Designing a minibinder against reactive intermediate/imine deaminase

This site on reactive intermediate/imine deaminase posed a problem of mixed chemistry. Hydrophobic side chains lay among charged groups and amides, so a binder had to cover the greasy patches without stripping water from polar atoms and leaving them unpartnered.

Target sequence: MYKKEVIATDKAPKAIGPYSQAVKVGSWLFVSGQIPVDPATGEIVTGGIEKQTERVMENINNILIFSGMGLQDVIKTTIYLQNINEFAKFNETYAKFFPLEPPARATVEVSRLPKSVGIEIETIAYKE

Starting binder, 63 residues: MALKDMSVEELAERGKAVYRAAEDGSMPRRDAREALNQINYELFRRKDGKDLLSVSEIMALMR

All structures and binding effects described here were computed, and none was measured. The binder's three helices met target helices and loops, with helix 2 supplying most of the contacts. Each trial changed only binder residues and was compared with the baseline, the best design up to that point.

Trial 1. Phe44→Ile/Asp48→Glu changed a helix 2 ring resting on target Ile65 and a loop residue that held target Lys11 by a salt bridge and a backbone hydrogen bond. The variant was predicted to bind more weakly and was dropped. It had no reliable pose, so neither the smaller hydrophobe nor the longer acid could be singled out.

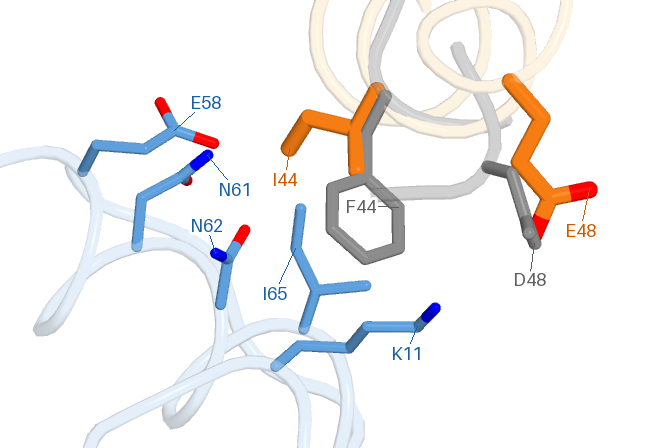
Phe44→Ile/Asp48→Glu laid onto the baseline pose, with old side chains gray, new ones orange, and target Lys11, Glu58, Asn61, Asn62 and Ile65 blue. These views use one predicted model apiece and draw its polar contacts as dashes; a bond that most other predictions lack is treated as absent in the text.

Trial 2. Asn40→Gln lengthened a helix 2 amide that hydrogen-bonded to target Asn61. This design was predicted to bind more tightly and became the baseline. Gln40 lay against target Leu71 and hydrogen-bonded to Gln72 and the Phe97 backbone, probably thanks to its extra methylene. Binder Phe44 also gained target Leu71 and Phe97, although binder Asp48 lost its salt bridge.

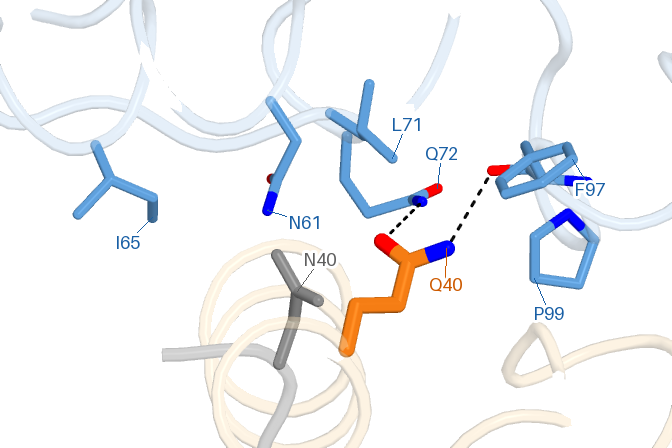
Asn40→Gln among target Asn61, Leu71, Gln72 and Phe97.

Trial 3. Phe44→Ile/Ser54→Glu replaced the ring, now against target Glu58, Asn61, Leu71 and Phe97, and a loop serine with no lasting contact. Predicted to bind much more weakly, the variant could not be placed with confidence. Isoleucine may have covered too little surface, but the added charge could also have contributed.

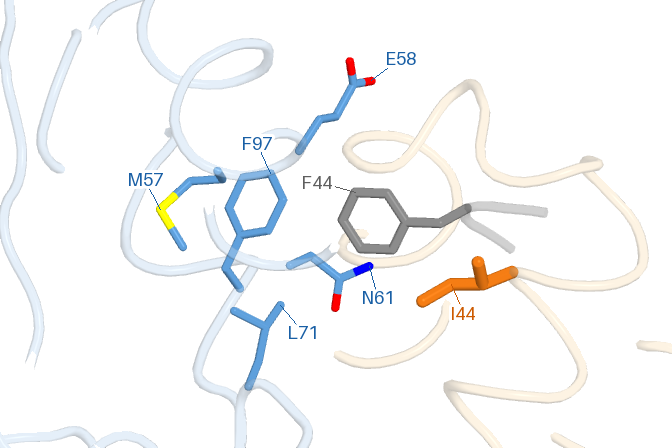
Phe44→Ile beside target Met57, Glu58, Asn61, Leu71 and Phe97.

Trial 4. Arg33→His/Val55→Glu altered a helix 2 arginine that leaned on target Gln72 and formed a salt bridge with Glu101, plus a helix 3 valine that then had no stable partner. The pair was predicted to bind far more weakly, and no dependable pose emerged. Losing the bridge and charging a hydrophobic position were both plausible causes.

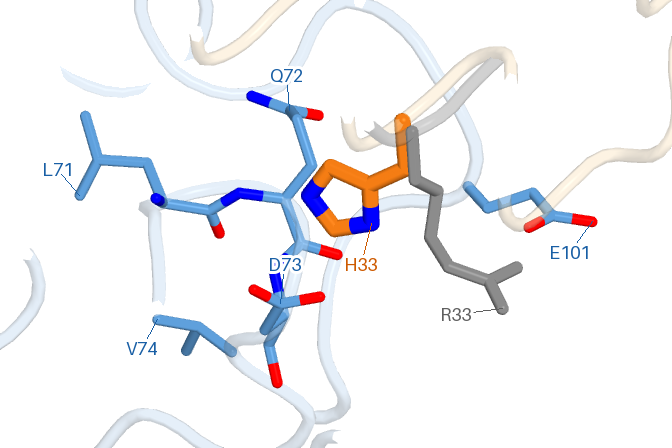
Arg33→His laid onto the baseline pose near target Gln72, Asp73 and Glu101.

Trial 5. Glu34→Asp shortened the helix 2 acid paired with target Lys127. Predicted binding was essentially unchanged, and the baseline kept Glu34. Asp34 preserved the salt bridge but sat near the like charge of target Asp73, while binder Ser56 gained contact with target Phe97. The flexible lysine apparently accommodated either acid.

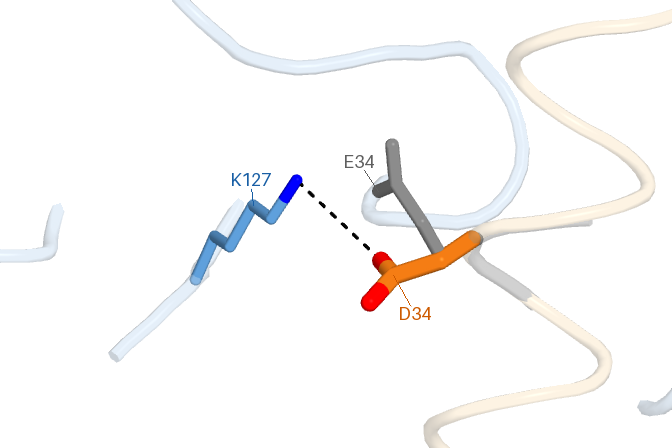
Glu34→Asp opposite target Lys127.

Trial 6. Asp51→Ser removed a charge from a binder loop position with no consistent target contact. The design was predicted to bind about as tightly as before, and the change was not kept. Serine found no partner either, which probably explained the indifference.

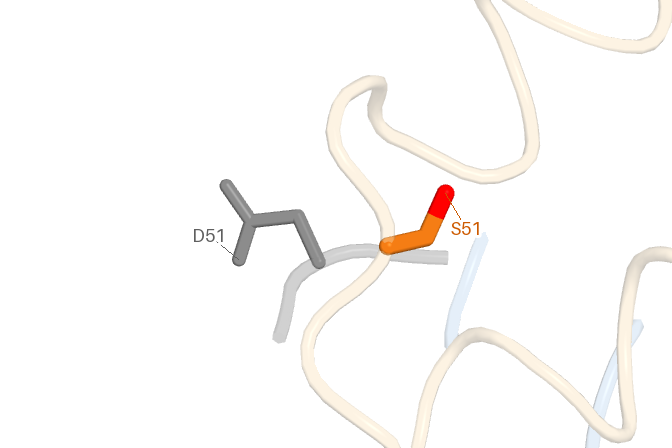
Asp51→Ser, with the old binder laid onto the new pose and no target residue close enough to draw.

Trial 7. Arg33→Asn put a short, neutral amide in place of the arginine spanning target Gln72 and Glu101. With this change alone, the binder was predicted to bind much more weakly. Its placement was uncertain, but the loss of both reach and positive charge offered a likely reason.

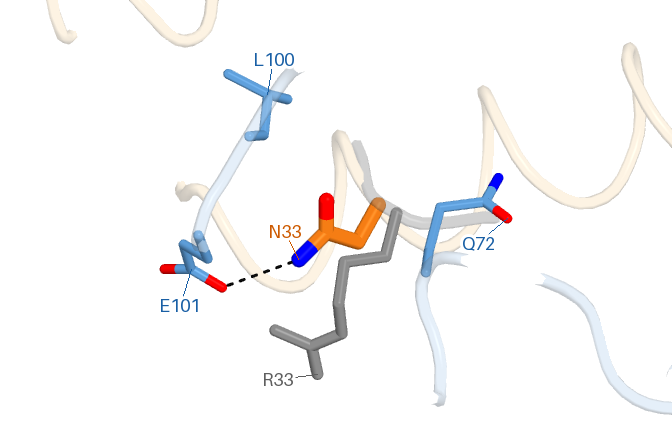
Arg33→Asn near target Gln72, Leu100 and Glu101.

Trial 8. Asn37→Gln/Lys47→Ala changed two helix 2 residues. Asn37 had nestled against target Gly70 and Gln72, hydrogen-bonding to Asp73 and the backbones of Leu71 and Gln72. Lys47 had formed a salt bridge with target Glu58, near the like charge of target Arg55. The variant was predicted to bind far more weakly and lacked a trustworthy pose. Backbone partners cannot easily move, so a longer amide may have fitted poorly, though the deleted lysine could also have been responsible.

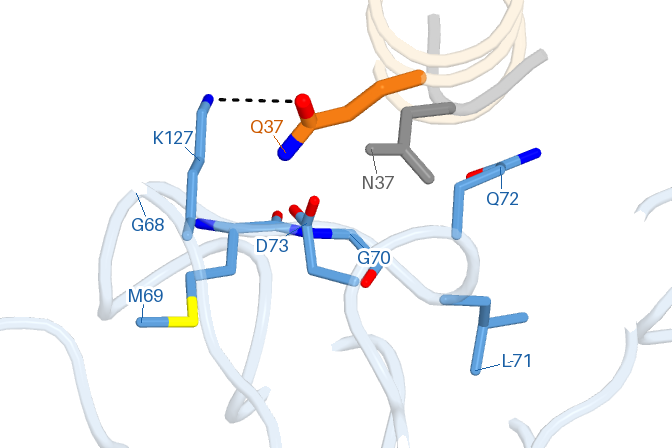
Asn37→Gln beside target Gly70, Leu71, Gln72 and Asp73.

Trial 9. Arg33→Phe/Phe44→Asn placed a ring where arginine had met target Gln72 and Glu101, and an amide where a ring had covered target Glu58, Asn61, Leu71 and Phe97. The result was predicted to bind much more weakly, with no settled pose. Lost charge pairing, lost hydrophobic cover or both could have accounted for it.

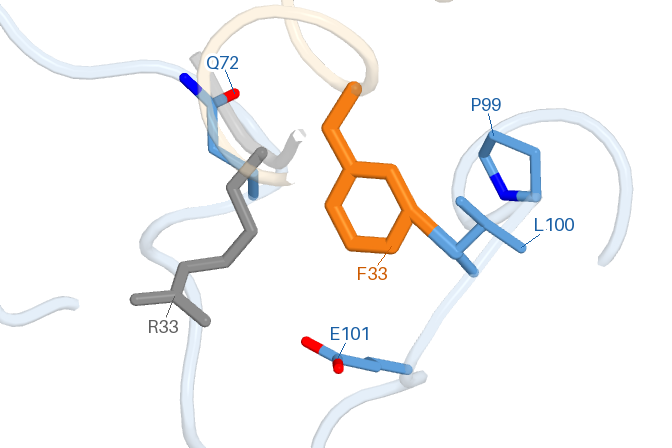
Arg33→Phe near target Gln72, Pro99, Leu100 and Glu101.

Trial 10. Arg33→Gln offered a fairly long, uncharged side chain in place of the arginine contacting target Gln72 and Glu101. It was predicted to bind far more weakly and could not be positioned reliably. Together with the asparagine result, this suggested that polarity could not substitute for arginine's length and charge.

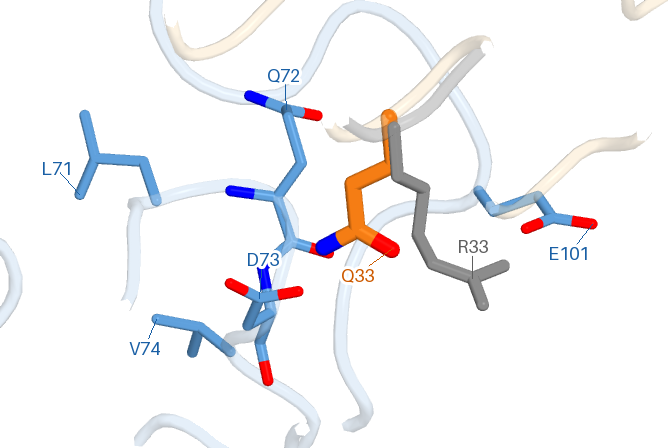
Arg33→Gln laid onto the baseline pose near target Gln72, Asp73 and Glu101.

Trial 11. Val55→Leu enlarged a helix 3 residue that had no persistent contact in the baseline. The design was predicted to bind much more tightly and became the baseline, carrying Gln40 with it. Leu55 settled among target Met57, Glu58, Asn61, Leu71 and Phe97, and its backbone hydrogen-bonded to target Glu54. Leucine probably filled a hollow that valine was too short to occupy. Binder Gln40 switched from target Leu71 and Gln72 to Asn61, and binder Phe44 picked up target Asn62 and Ile65.

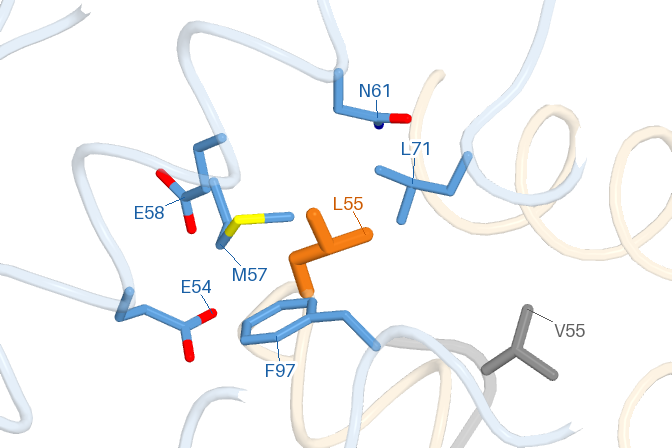
Val55→Leu among target Glu54, Met57, Glu58, Asn61, Leu71 and Phe97, with the old binder laid onto the new pose.

Trial 12. Glu23→Arg reversed a charge on helix 1, at a position without a regular target partner. The variant was predicted to bind much more weakly. Arg23 had no partner either, so its own contacts did not explain the result. Elsewhere, hydrogen bonds from binder Gln40 to target Asn61 and from binder Leu55 to target Glu54 disappeared.

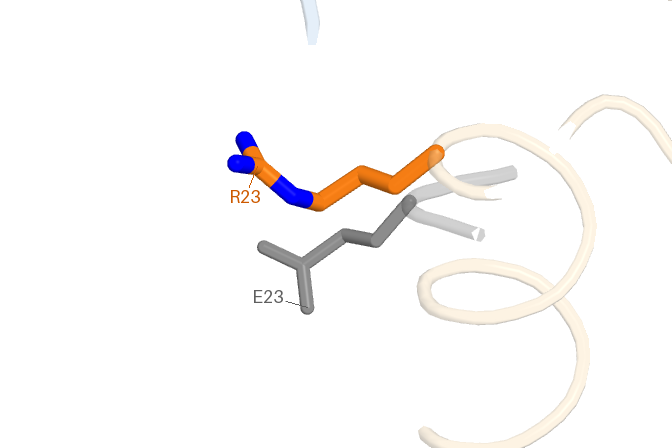
Glu23→Arg, with no target residue near enough to be shown.

Trial 13. Ser56→Val replaced a helix 3 serine that touched target Lys96 and Phe97 and hydrogen-bonded to Glu54 through both backbone and side chain. This binder was predicted to bind more weakly. Valine touched the same residues but made neither hydrogen bond, suggesting that the hydroxyl suited the target's carboxylate better than added bulk did.

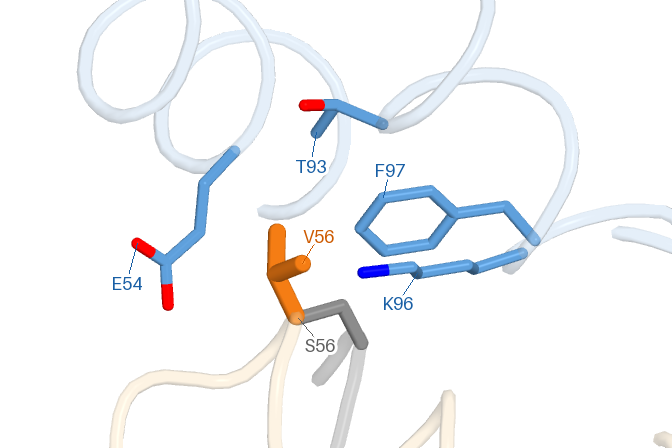
Ser56→Val beside target Glu54, Thr93, Lys96 and Phe97.

Trial 14. Tyr41→Ala removed a helix 2 ring lying on target Ile65. The trimmed design was predicted to bind far more weakly. Alanine still reached Ile65, but binder Phe44 slipped off it, binder Gln40 changed partners and binder Leu55 lost its backbone hydrogen bond. A methyl group probably shielded the isoleucine too little.

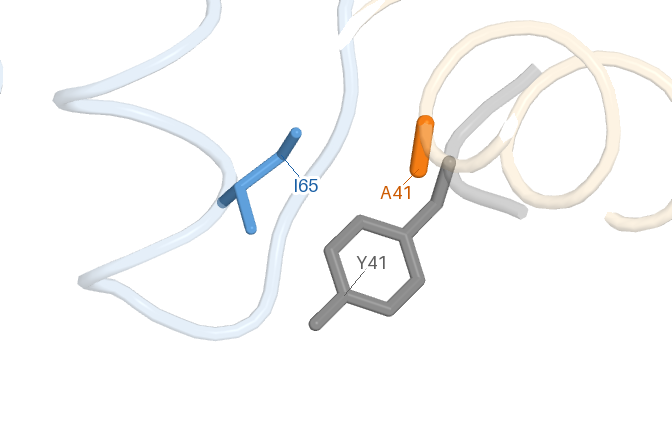
Tyr41→Ala against target Ile65.

Trial 15. Tyr19→Asn exchanged the helix 1 ring resting on target Pro99 for a small amide. The variant was predicted to bind much more weakly. Asn19 only grazed target Pro99 and Leu100, and binder Phe44 left target Asn62 and Ile65. Aromatic faces stack well against proline, an interaction asparagine probably could not replace.

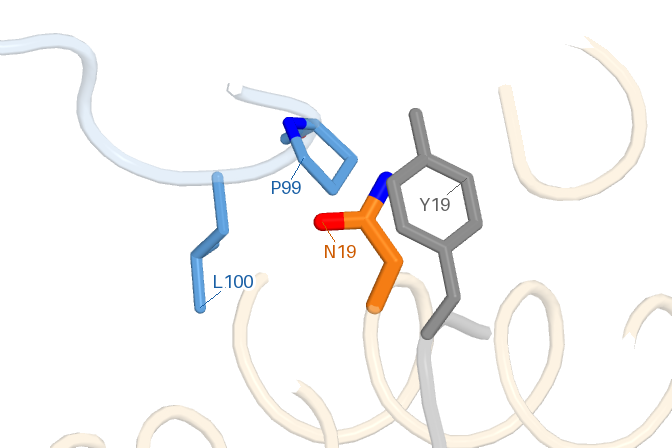
Tyr19→Asn beside target Pro99 and Leu100.

Trial 16. Arg63→His changed the binder's terminal residue, which lay against target Pro99. With histidine there, the design was predicted to bind far more weakly. His63 made no lasting contact, and binder Phe44 moved from target Asn62 and Ile65 to Met57, Glu58 and Leu71. Arginine's long chain may have steadied the interface by reaching the proline.

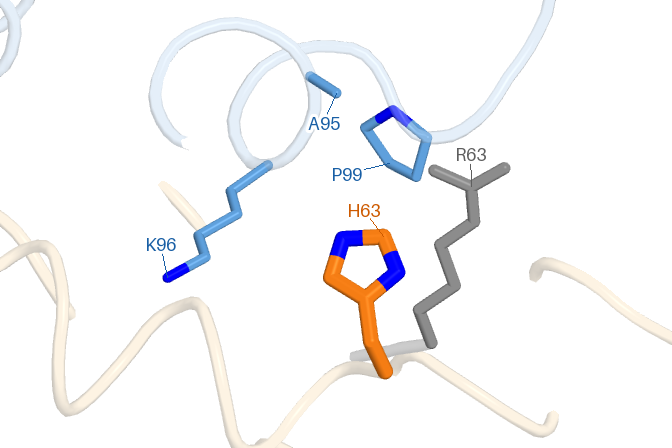
Arg63→His near target Ala95, Lys96 and Pro99, with the old binder laid onto the new pose.

Trial 17. Phe44→Ser/Leu55→His put polar groups in place of the ring on target Asn62 and Ile65 and the leucine in the hollow by target Met57, Leu71 and Phe97. The combination was predicted to bind much more weakly. Ser44 hydrogen-bonded to target Asn62, while His55 retained only target Glu58 and Phe97. The new bond apparently could not repay the lost hydrophobic packing, though the two changes were not separated.

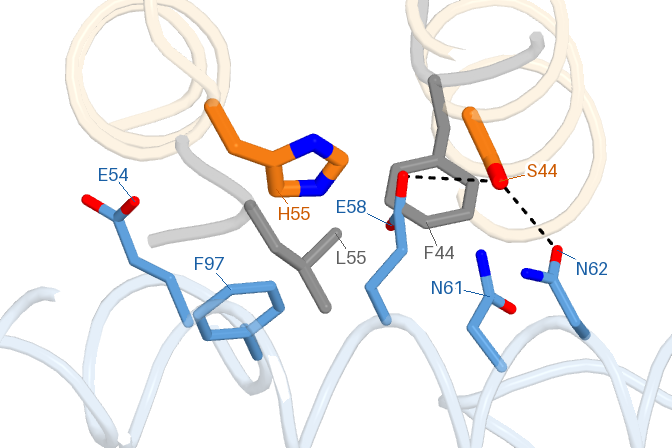
Phe44→Ser/Leu55→His near target Glu58, Asn61, Asn62 and Phe97, with the old binder laid onto the new pose.

Trial 18. Tyr41→Ala/Ser56→Val removed both the ring on target Ile65 and the hydroxyl bonded to target Glu54. The design was predicted to bind more weakly, a milder loss than with Tyr41→Ala alone. The pose shifted, leaving Ala41 on target Ile65 and Val56 against only target Lys96. That repositioning may have been why the penalties did not add up.

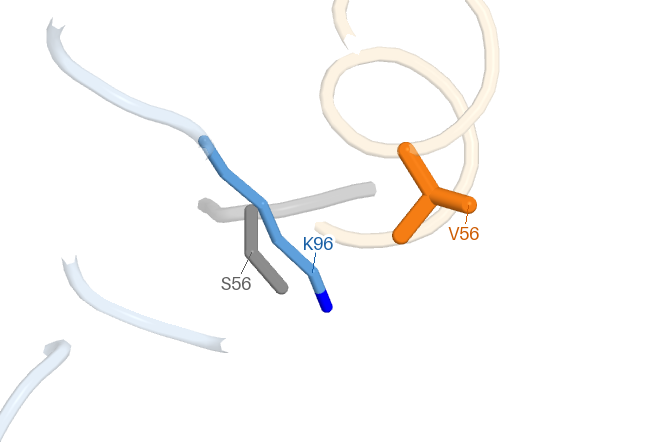
Ser56→Val beside target Lys96, with the old binder laid onto the new pose.

Trial 19. Glu23→Arg/Arg29→Met changed the unpartnered helix 1 acid and a helix 2 arginine that lay against target Glu101 in a salt bridge. The pair was predicted to bind more tightly and became the baseline. Met29 covered target Leu100 and Glu101, Arg23 just brushed Leu100, and binder Arg30 gained a salt bridge to target Glu128. Because Glu23→Arg alone had been strongly unfavorable, Arg29→Met made the difference in this pairing, perhaps by shielding the leucine or relieving crowded positive charge. Methionine was never tested without Arg23.

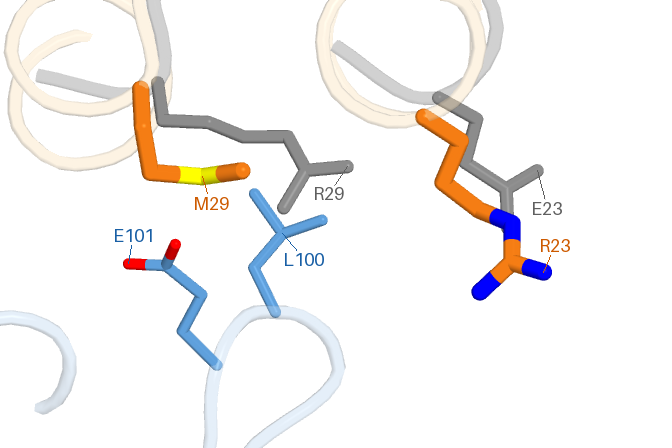
Glu23→Arg/Arg29→Met beside target Leu100 and Glu101.

The best design overall carried Glu23→Arg/Arg29→Met/Asn40→Gln/Val55→Leu. It had a confidently modelled interface and was predicted to bind much more tightly than the starting binder.

Final sequence: MALKDMSVEELAERGKAVYRAARDGSMPMRDAREALNQIQYELFRRKDGKDLLSLSEIMALMR

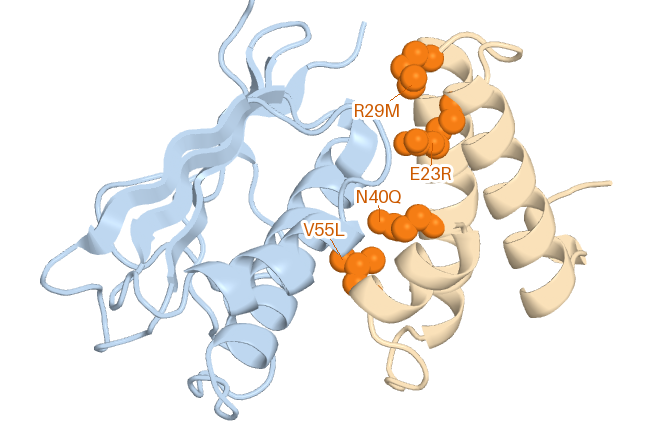
The final complex, with the target pale blue, the binder pale orange and side chains that differ from the start as orange spheres.

The predictions favored well-fitted cover for the target's hydrophobic patches. Leucine at binder position 55, in the hollow by target Met57, Leu71 and Phe97, gave the largest predicted gain. Binder Tyr41 and Phe44 covered target Ile65, although Phe44 was never changed alone. Binder Tyr19 and Arg63 lay on target Pro99, and binder Met29, accompanied by Arg23, suited target Leu100.

Among polar contacts, the predictions favored arginine at binder position 33 opposite target Glu101, glutamine at 40, and serine at 56 beside target Glu54. Binder Asn37 appeared well matched to the target backbone, on less direct evidence. Position 34 accepted either acid, and position 51 tolerated serine. The changes to avoid, by these predictions, were shrinking the binder's interface rings, replacing Arg33 with a shorter neutral residue, exchanging Ser56 for valine, introducing Arg23 alone and, probably, making position 44 or 55 polar.